Engineer: An arginine on a strand of archaeal translation initiation factor 5A offers a positive charge right beside a hydrophobic patch, and our helical minibinder is modelled across both.

The target sequence is: MTKKPVEVKTLKVGKYVVLDDHPCRIVNIQISSPGKHGSAKAKIDAIGLFDGQKRQTVKPVDAKIDIPIIEKKSAQVLAITKDIVQLMDLETYETFELPKPPELEGKLVEGGEVEYIQSLGYQKIARVK

The starting binder is: SQRDIRKFKGQVEYYIGKGQTLARLVDQAKDAGDDAMARRYFAQYMITTLKAIMAEVDLQEAKARQ

Computed backbone of the complex, before any changes:
Amino acid sequence: MTKKPVEVKTLKVGKYVVLDDHPCRIVNIQISSPGKHGSAKAKIDAIGLFDGQKRQTVKPVDAKIDIPIIEKKSAQVLAITKDIVQLMDLETYETFELPKPPELEGKLVEGGEVEYIQSLGYQKIARVK
Amino acid sequence: SQRDIRKFKGQVEYYIGKGQTLARLVDQAKDAGDDAMARRYFAQYMITTLKAIMAEVDLQEAKARQ
Repeated sequence: MTKKPVEVKTLKVGKYVVLDDHPCRIVNIQISSPGKHGSAKAKIDAIGLFDGQKRQTVKPVDAKIDIPIIEKKSAQVLAITKDIVQLMDLETYETFELPKPPELEGKLVEGGEVEYIQSLGYQKIARVK
Repeated sequence: SQRDIRKFKGQVEYYIGKGQTLARLVDQAKDAGDDAMARRYFAQYMITTLKAIMAEVDLQEAKARQ
């Protein structure tokens, strides 16, 4: 399971939502009064966790919307280049590459362990162990 | 332990609040036409969001050990 449905009315700023198949963090919600024939609507602004892109949707507050499952996983650093980090997941032993995060420059060590987040097939290095 | 849960709850609240402030500062910088400042606040926002996620996962792991 990579996502699950919730009612829009349960969403809050700082929580997560799936928009355009991307996991996003909610930065603003505006509730409008219903028109003559509808329920109140929520305008949701969110920023993609992995791509940083702002996304927006408008939905009735009683509608369903997906929230992402976000996992923390561990990997070993196999190689560090200028632009990428080669990793091996410590549970599955699969190797993969991710962009080297600038905020971790100088902290990554070949043979060391990192934590990364995974959601909806996207991955990002989060923390050195 | 309950001490760990309190610690991680505090971290979650801190990073969520910091992220909200940074998102507002990005918008304010864009409205003022200060694209360089907007980019700096946005970089901080993305790092802060990641720290919030890690604190949230740490909290859930601590609760699961109860």

How does it sit?

Analyst: Every structure and binding effect here is a prediction, and none of these binders has been made or assayed. That arginine is the target's R25. The binder's second helix supplies most of the interface, covering target Y16, L49 and I117 and reaching the basic K72 and R127. Its first helix touches target V13.

Engineer: The first candidate is E56→N, on the second helix. E56 forms a salt bridge with target R25, and both rests against and hydrogen-bonds to Y16. What happens?

Analyst: Binding is predicted to weaken sharply, so the starting design remains the incumbent. No reliable pose emerges. Asparagine is shorter and neutral, so it gives up the charge pair and may not reach Y16.

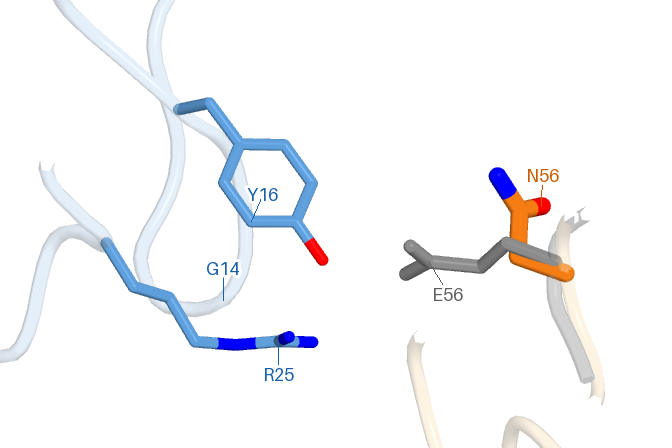
E56→N is overlaid on the earlier pose near target G14, Y16 and R25, with the old side chain gray, the new one orange and target residues blue. The close-ups each come from a single predicted structure, whose polar contacts are dashed; some don't hold up in repeat predictions, and the text doesn't count them.

Engineer: What about I53→L? That isoleucine, on the same helix, lies against target Y16, L49 and I117.

Analyst: Predicted binding is essentially unchanged, and I53 stays. Leucine keeps Y16 and I117 while trading L49 for I70, apparently an even exchange of hydrophobic contacts.

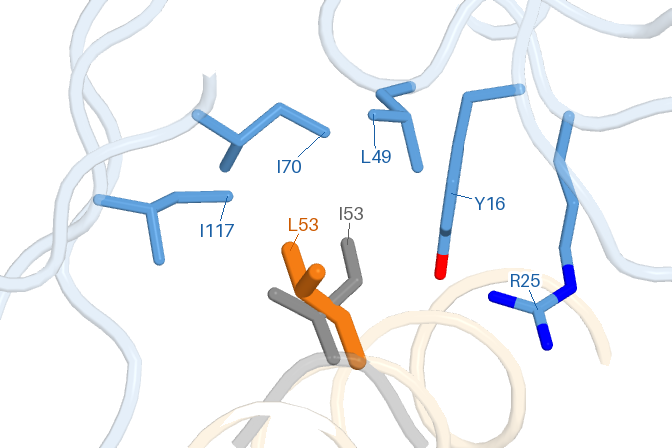
I53→L is shown with target Y16, R25, L49, I70 and I117.

Engineer: Earlier in that helix, F42 rests on target I47 and G52. How does F42→W fare?

Analyst: It is computed to be unfavorable and is dropped. Tryptophan keeps those partners and hydrogen-bonds to the G52 backbone, while binder M46 gains target L49. These added contacts don't explain the loss.

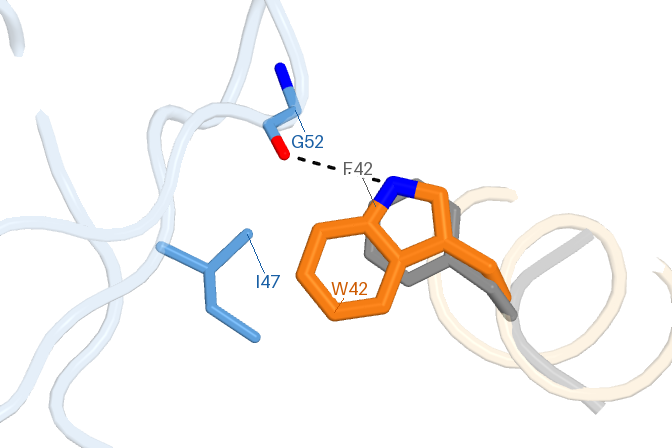
F42→W is shown beside target I47 and G52.

Engineer: And Y45→K, a turn along, where the tyrosine covers target V27 and I47?

Analyst: A large loss of binding is predicted, so Y45 stays. The candidate cannot be placed with confidence. A flexible, charged side chain is probably a poor substitute for a ring over those nonpolar residues.

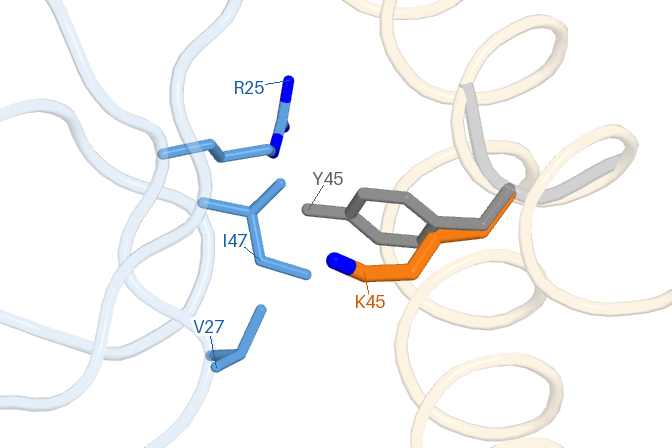
Y45→K is overlaid on the earlier pose with target R25, V27 and I47.

Engineer: Next come A52→R and D58→N together, both on the second helix. A52 grazes target R25, and D58 makes salt bridges with K72 and R127.

Analyst: The pair is computed to be strongly unfavorable, and neither is kept. The pose is uncertain. Arginine could repel R25, and asparagine removes a charge suited to K72 and R127, but their effects can't be separated.

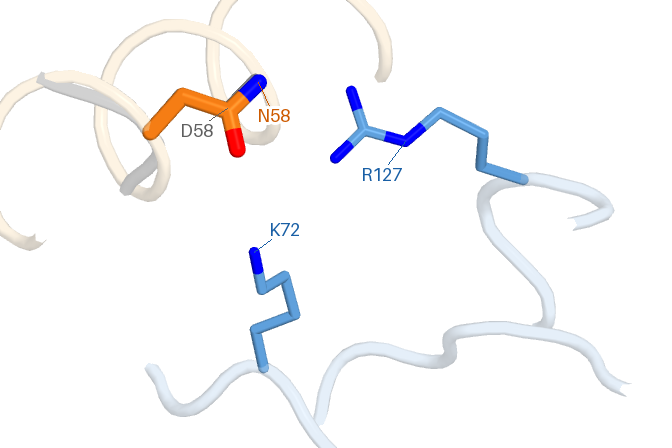
D58→N is overlaid on the earlier pose near target K72 and R127.

Engineer: Neighboring V57 leans on target K72. What does V57→L do?

Analyst: It is predicted to strengthen binding, and this candidate becomes the incumbent. Leucine retains K72 and also reaches target I70, so its extra length probably buries more nonpolar surface.

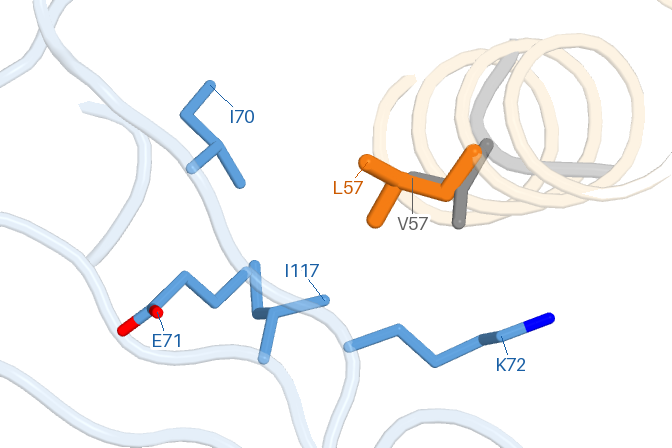
V57→L is shown among target I70, E71, K72 and I117.

Engineer: With L57 in place, consider D58→E, at the aspartate that pairs with target K72 and R127.

Analyst: Predicted binding weakens, so D58 stays. Glutamate holds R127 but loses K72. Since the charge is the same, aspartate's shorter reach seems to fit better between them.

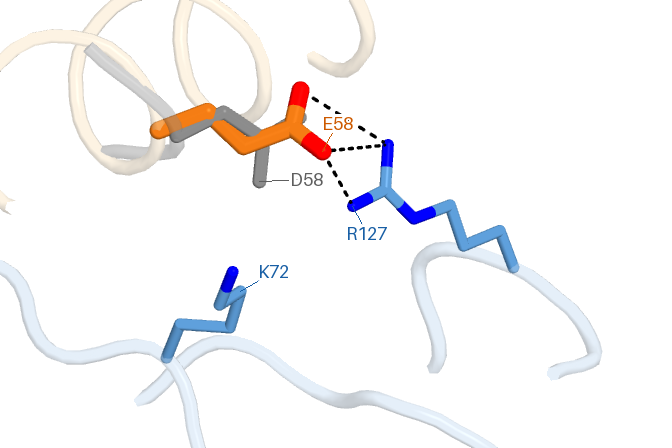
D58→E is shown with target K72 and R127.

Engineer: Back to the binder's F42, against target I47 and G52. What about F42→L?

Analyst: This mutation is computed to be favorable and joins the incumbent. Leucine only skims those residues, but on the first helix A23 now meets target V27, and D27 forms a salt bridge with target K54. Less bulk may let that helix settle closer, which would also fit the result with the larger tryptophan.

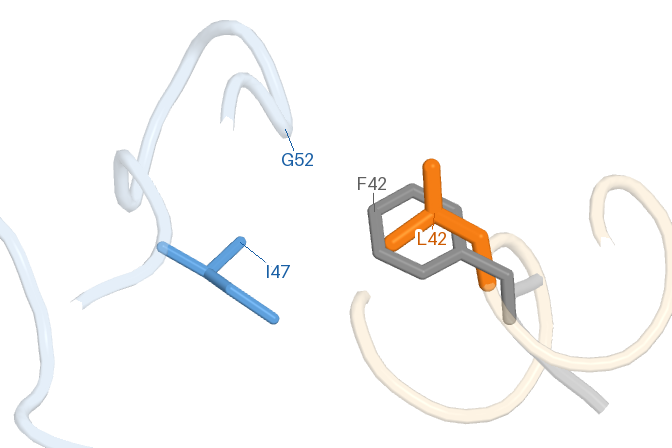
F42→L is shown beside target I47 and G52.

Engineer: L50, midway along the second helix, contacts target I117, K124 and A126. What follows from L50→A?

Analyst: The computed effect is about neutral, and L50 is retained. Alanine hardly reaches I117, and binder T49 loses target R25. However, binder M54 picks up I117, which may compensate.

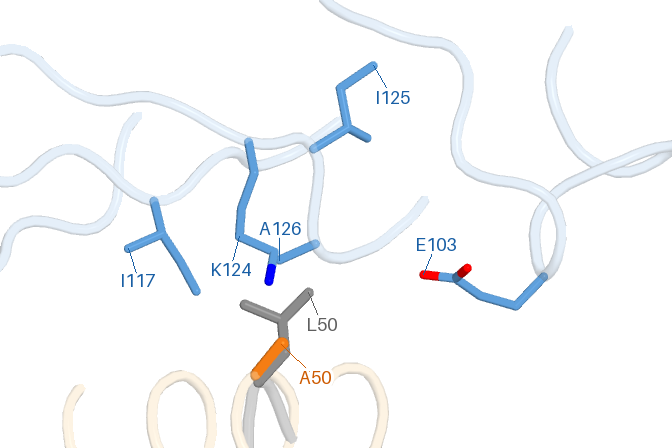
L50→A is shown with target E103, I117, K124, I125 and A126.

Engineer: Now take A52→Y with I53→G. A52 has no consistent partner in this incumbent, while I53 sits on target Y16, L49 and I117.

Analyst: Together they are predicted to weaken binding greatly, and both are discarded. Tyrosine meets target K15, Y16 and R25, and the glycine backbone hydrogen-bonds to Y16. Despite other new contacts, the isoleucine's packing is gone, as is binder E56's hydrogen bond to Y16. Glycine may uncover the patch and loosen the helix, though tyrosine's bulk could also contribute.

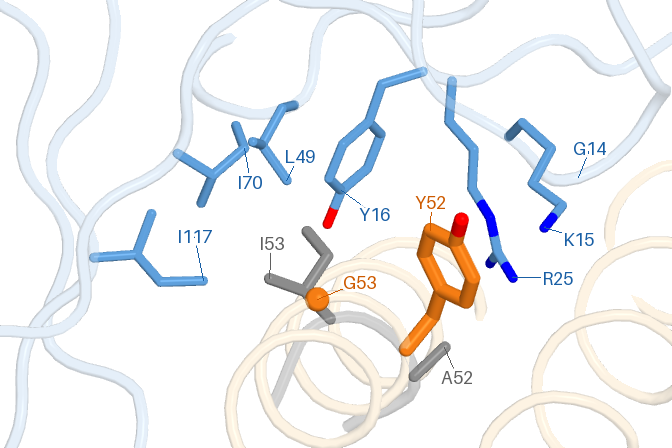
I53→G and A52→Y are shown with target residues including Y16, R25, L49 and I117.

Engineer: How about I16→V on the first helix with T49→D on the second? Both original residues touch target R25.

Analyst: The combination is computed to be favorable, and both carry forward. Aspartate keeps contact with R25 and adds a salt bridge, while valine just brushes G14 and R25. Binder Q20 gains target V27 and a hydrogen bond to the I26 backbone, although binder Y45 loses V27 and M46 loses target L49. Charge pairing is a plausible reason, but neither mutation is seen alone.

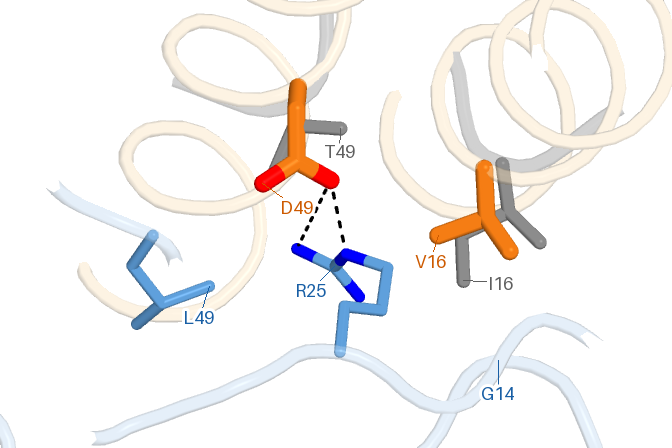
T49→D and I16→V are shown with target G14, R25 and L49.

Engineer: The next candidate combines A52→E and I53→F. A52 lightly touches target R25, and I53 still covers Y16, L49 and I117.

Analyst: Predicted binding is far weaker, so the incumbent stands. Glutamate forms a salt bridge with R25, and phenylalanine exchanges L49 for I70, but binder Q20 loses target V13, I26 and V27. The added bulk may lever the first helix away.

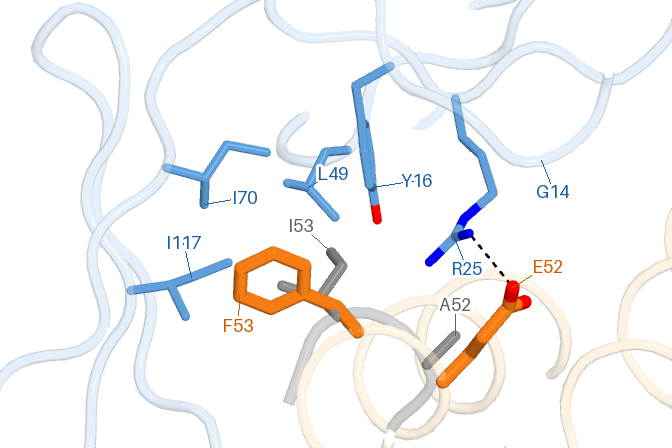
I53→F and A52→E are shown with target residues including Y16, R25, I70 and I117.

Engineer: On the first helix, D27 has that salt bridge to target K54. What does D27→S change?

Analyst: Little in predicted binding, and D27 remains. Serine scarcely reaches K54, suggesting the bridge adds little, perhaps because water competes for both charges.

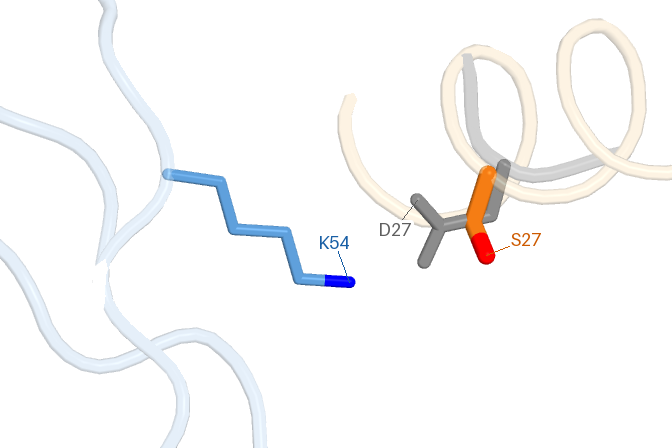
D27→S is shown beside target K54.

Engineer: And M54→L? This second-helix methionine lies among target K72, E115, A126 and R127.

Analyst: It is computed to be roughly equivalent, so M54 stays. Leucine contacts only A126 and R127, which suggests methionine's wider reach is dispensable.

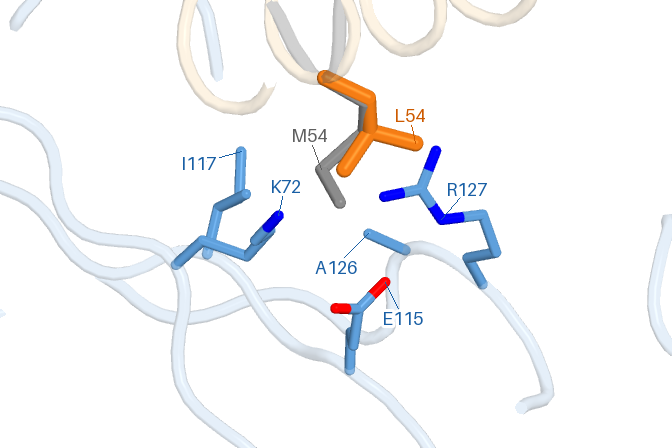
M54→L is shown with target K72, E115, I117, A126 and R127.

Engineer: Binder Q20 touches target V13 and V27 and hydrogen-bonds to the I26 backbone. How does Q20→L compare?

Analyst: The prediction is about level, and Q20 is kept. Leucine holds V13 and V27 without the hydrogen bond, and binder V16 settles against target G14. Nonpolar packing may offset the lost bond.

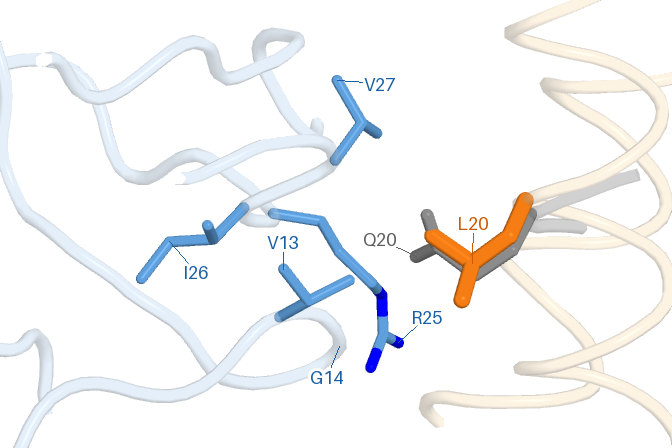
Q20→L is shown with target V13, G14, R25, I26 and V27.

Engineer: Y45→K comes up again, now in an incumbent whose tyrosine rests only on target I47. What happens here?

Analyst: It is predicted to weaken binding and is not adopted. Lysine still touches I47, and binder M46 regains target L49. But binder D49 loses its salt bridge to R25, and Q20 loses target I26 and V27. A positive charge near R25 may disturb that arrangement, and the ring is preferred in both backgrounds.

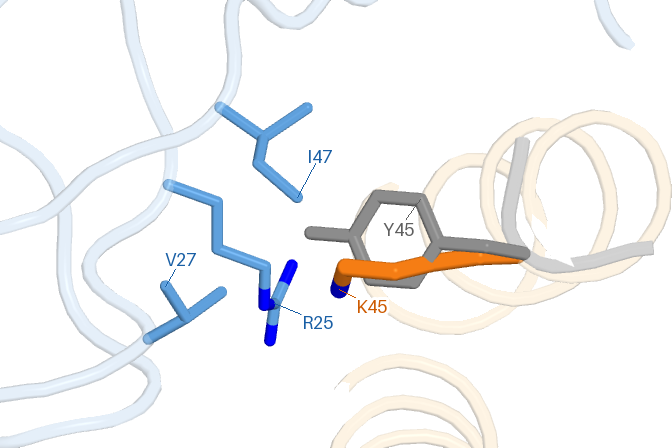
Y45→K is shown with target R25, V27 and I47.

Engineer: What about M54→F plus L57→M? M54 contacts target K72, E115, A126 and R127, and L57 contacts I70 and K72.

Analyst: The pair is computed to be unfavorable, leaving the incumbent in place. Phenylalanine adds target I117 and methionine adds E71, but binder D58 loses its salt bridges to K72 and R127. Either mutation might displace those basic side chains.

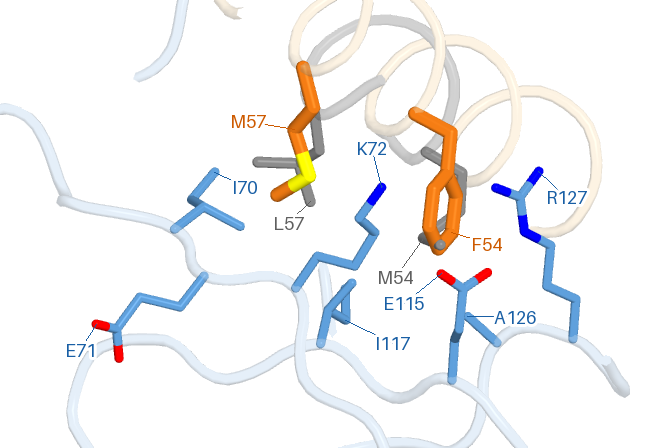
M54→F and L57→M are shown with target residues including E71, K72, I117 and R127.

Engineer: And A52→Q alone, where the alanine just grazes target R25?

Analyst: Weaker binding is predicted, so A52 stays. Glutamine lies against R25, while binder Q20 loses target V13, I26 and V27. The same loss accompanies the candidate containing A52→E, suggesting that a longer side chain here shifts the first helix.

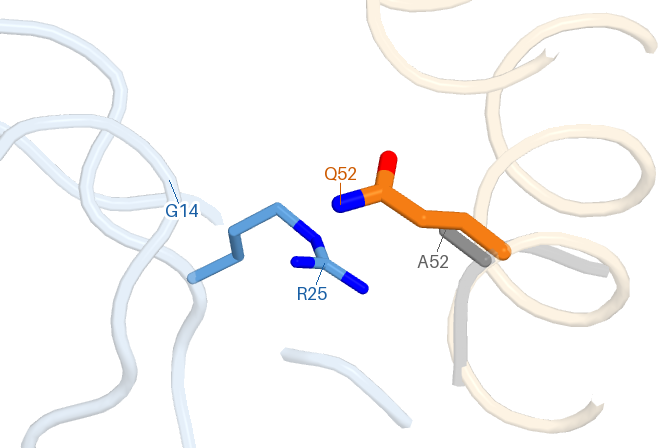
A52→Q is shown beside target G14 and R25.

Engineer: Which design comes out best overall?

Analyst: The incumbent carrying I16→V, F42→L, T49→D and V57→L. It is predicted to bind far better than the start, with a confidently modelled interface.

Its sequence is: SQRDIRKFKGQVEYYVGKGQTLARLVDQAKDAGDDAMARRYLAQYMITDLKAIMAELDLQEAKARQ

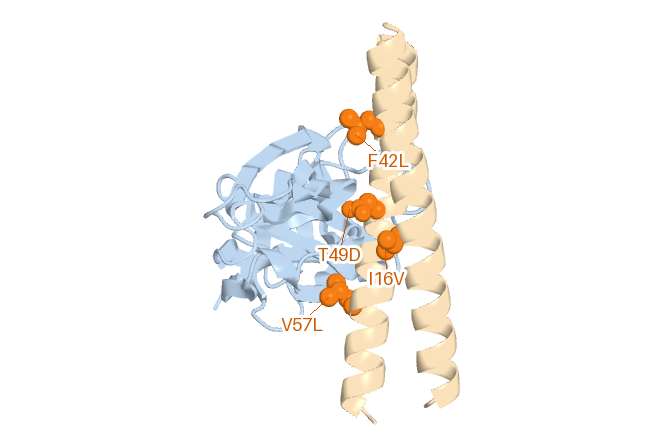
The whole final complex shows the target in pale blue and the binder in pale orange, with side chains that differ from the start as orange spheres.

Engineer: So what does this target want from a binder?

Analyst: The predictions favor a hydrophobic helix face flanked by well-placed acids. On the binder, that means isoleucine or leucine at 53 over target Y16 and I117, leucine at 57 reaching I70, and tyrosine at 45 on target I47. They favor aspartate at 58 between target K72 and R127, and glutamate at 56, at least in the starting design. Aspartate at 49 facing R25 is supported only together with valine at 16.

Binder position 42 does better in the predictions with leucine than with an aromatic ring, and 52 with alanine, probably because both leave room for the first helix to approach. Positions 20, 27, 50 and 54 each tolerate the single substitution tried. The predictions argue against lysine at 45, bulk at 52, and extra packing that comes at the cost of D58's salt bridges or the first helix's contacts.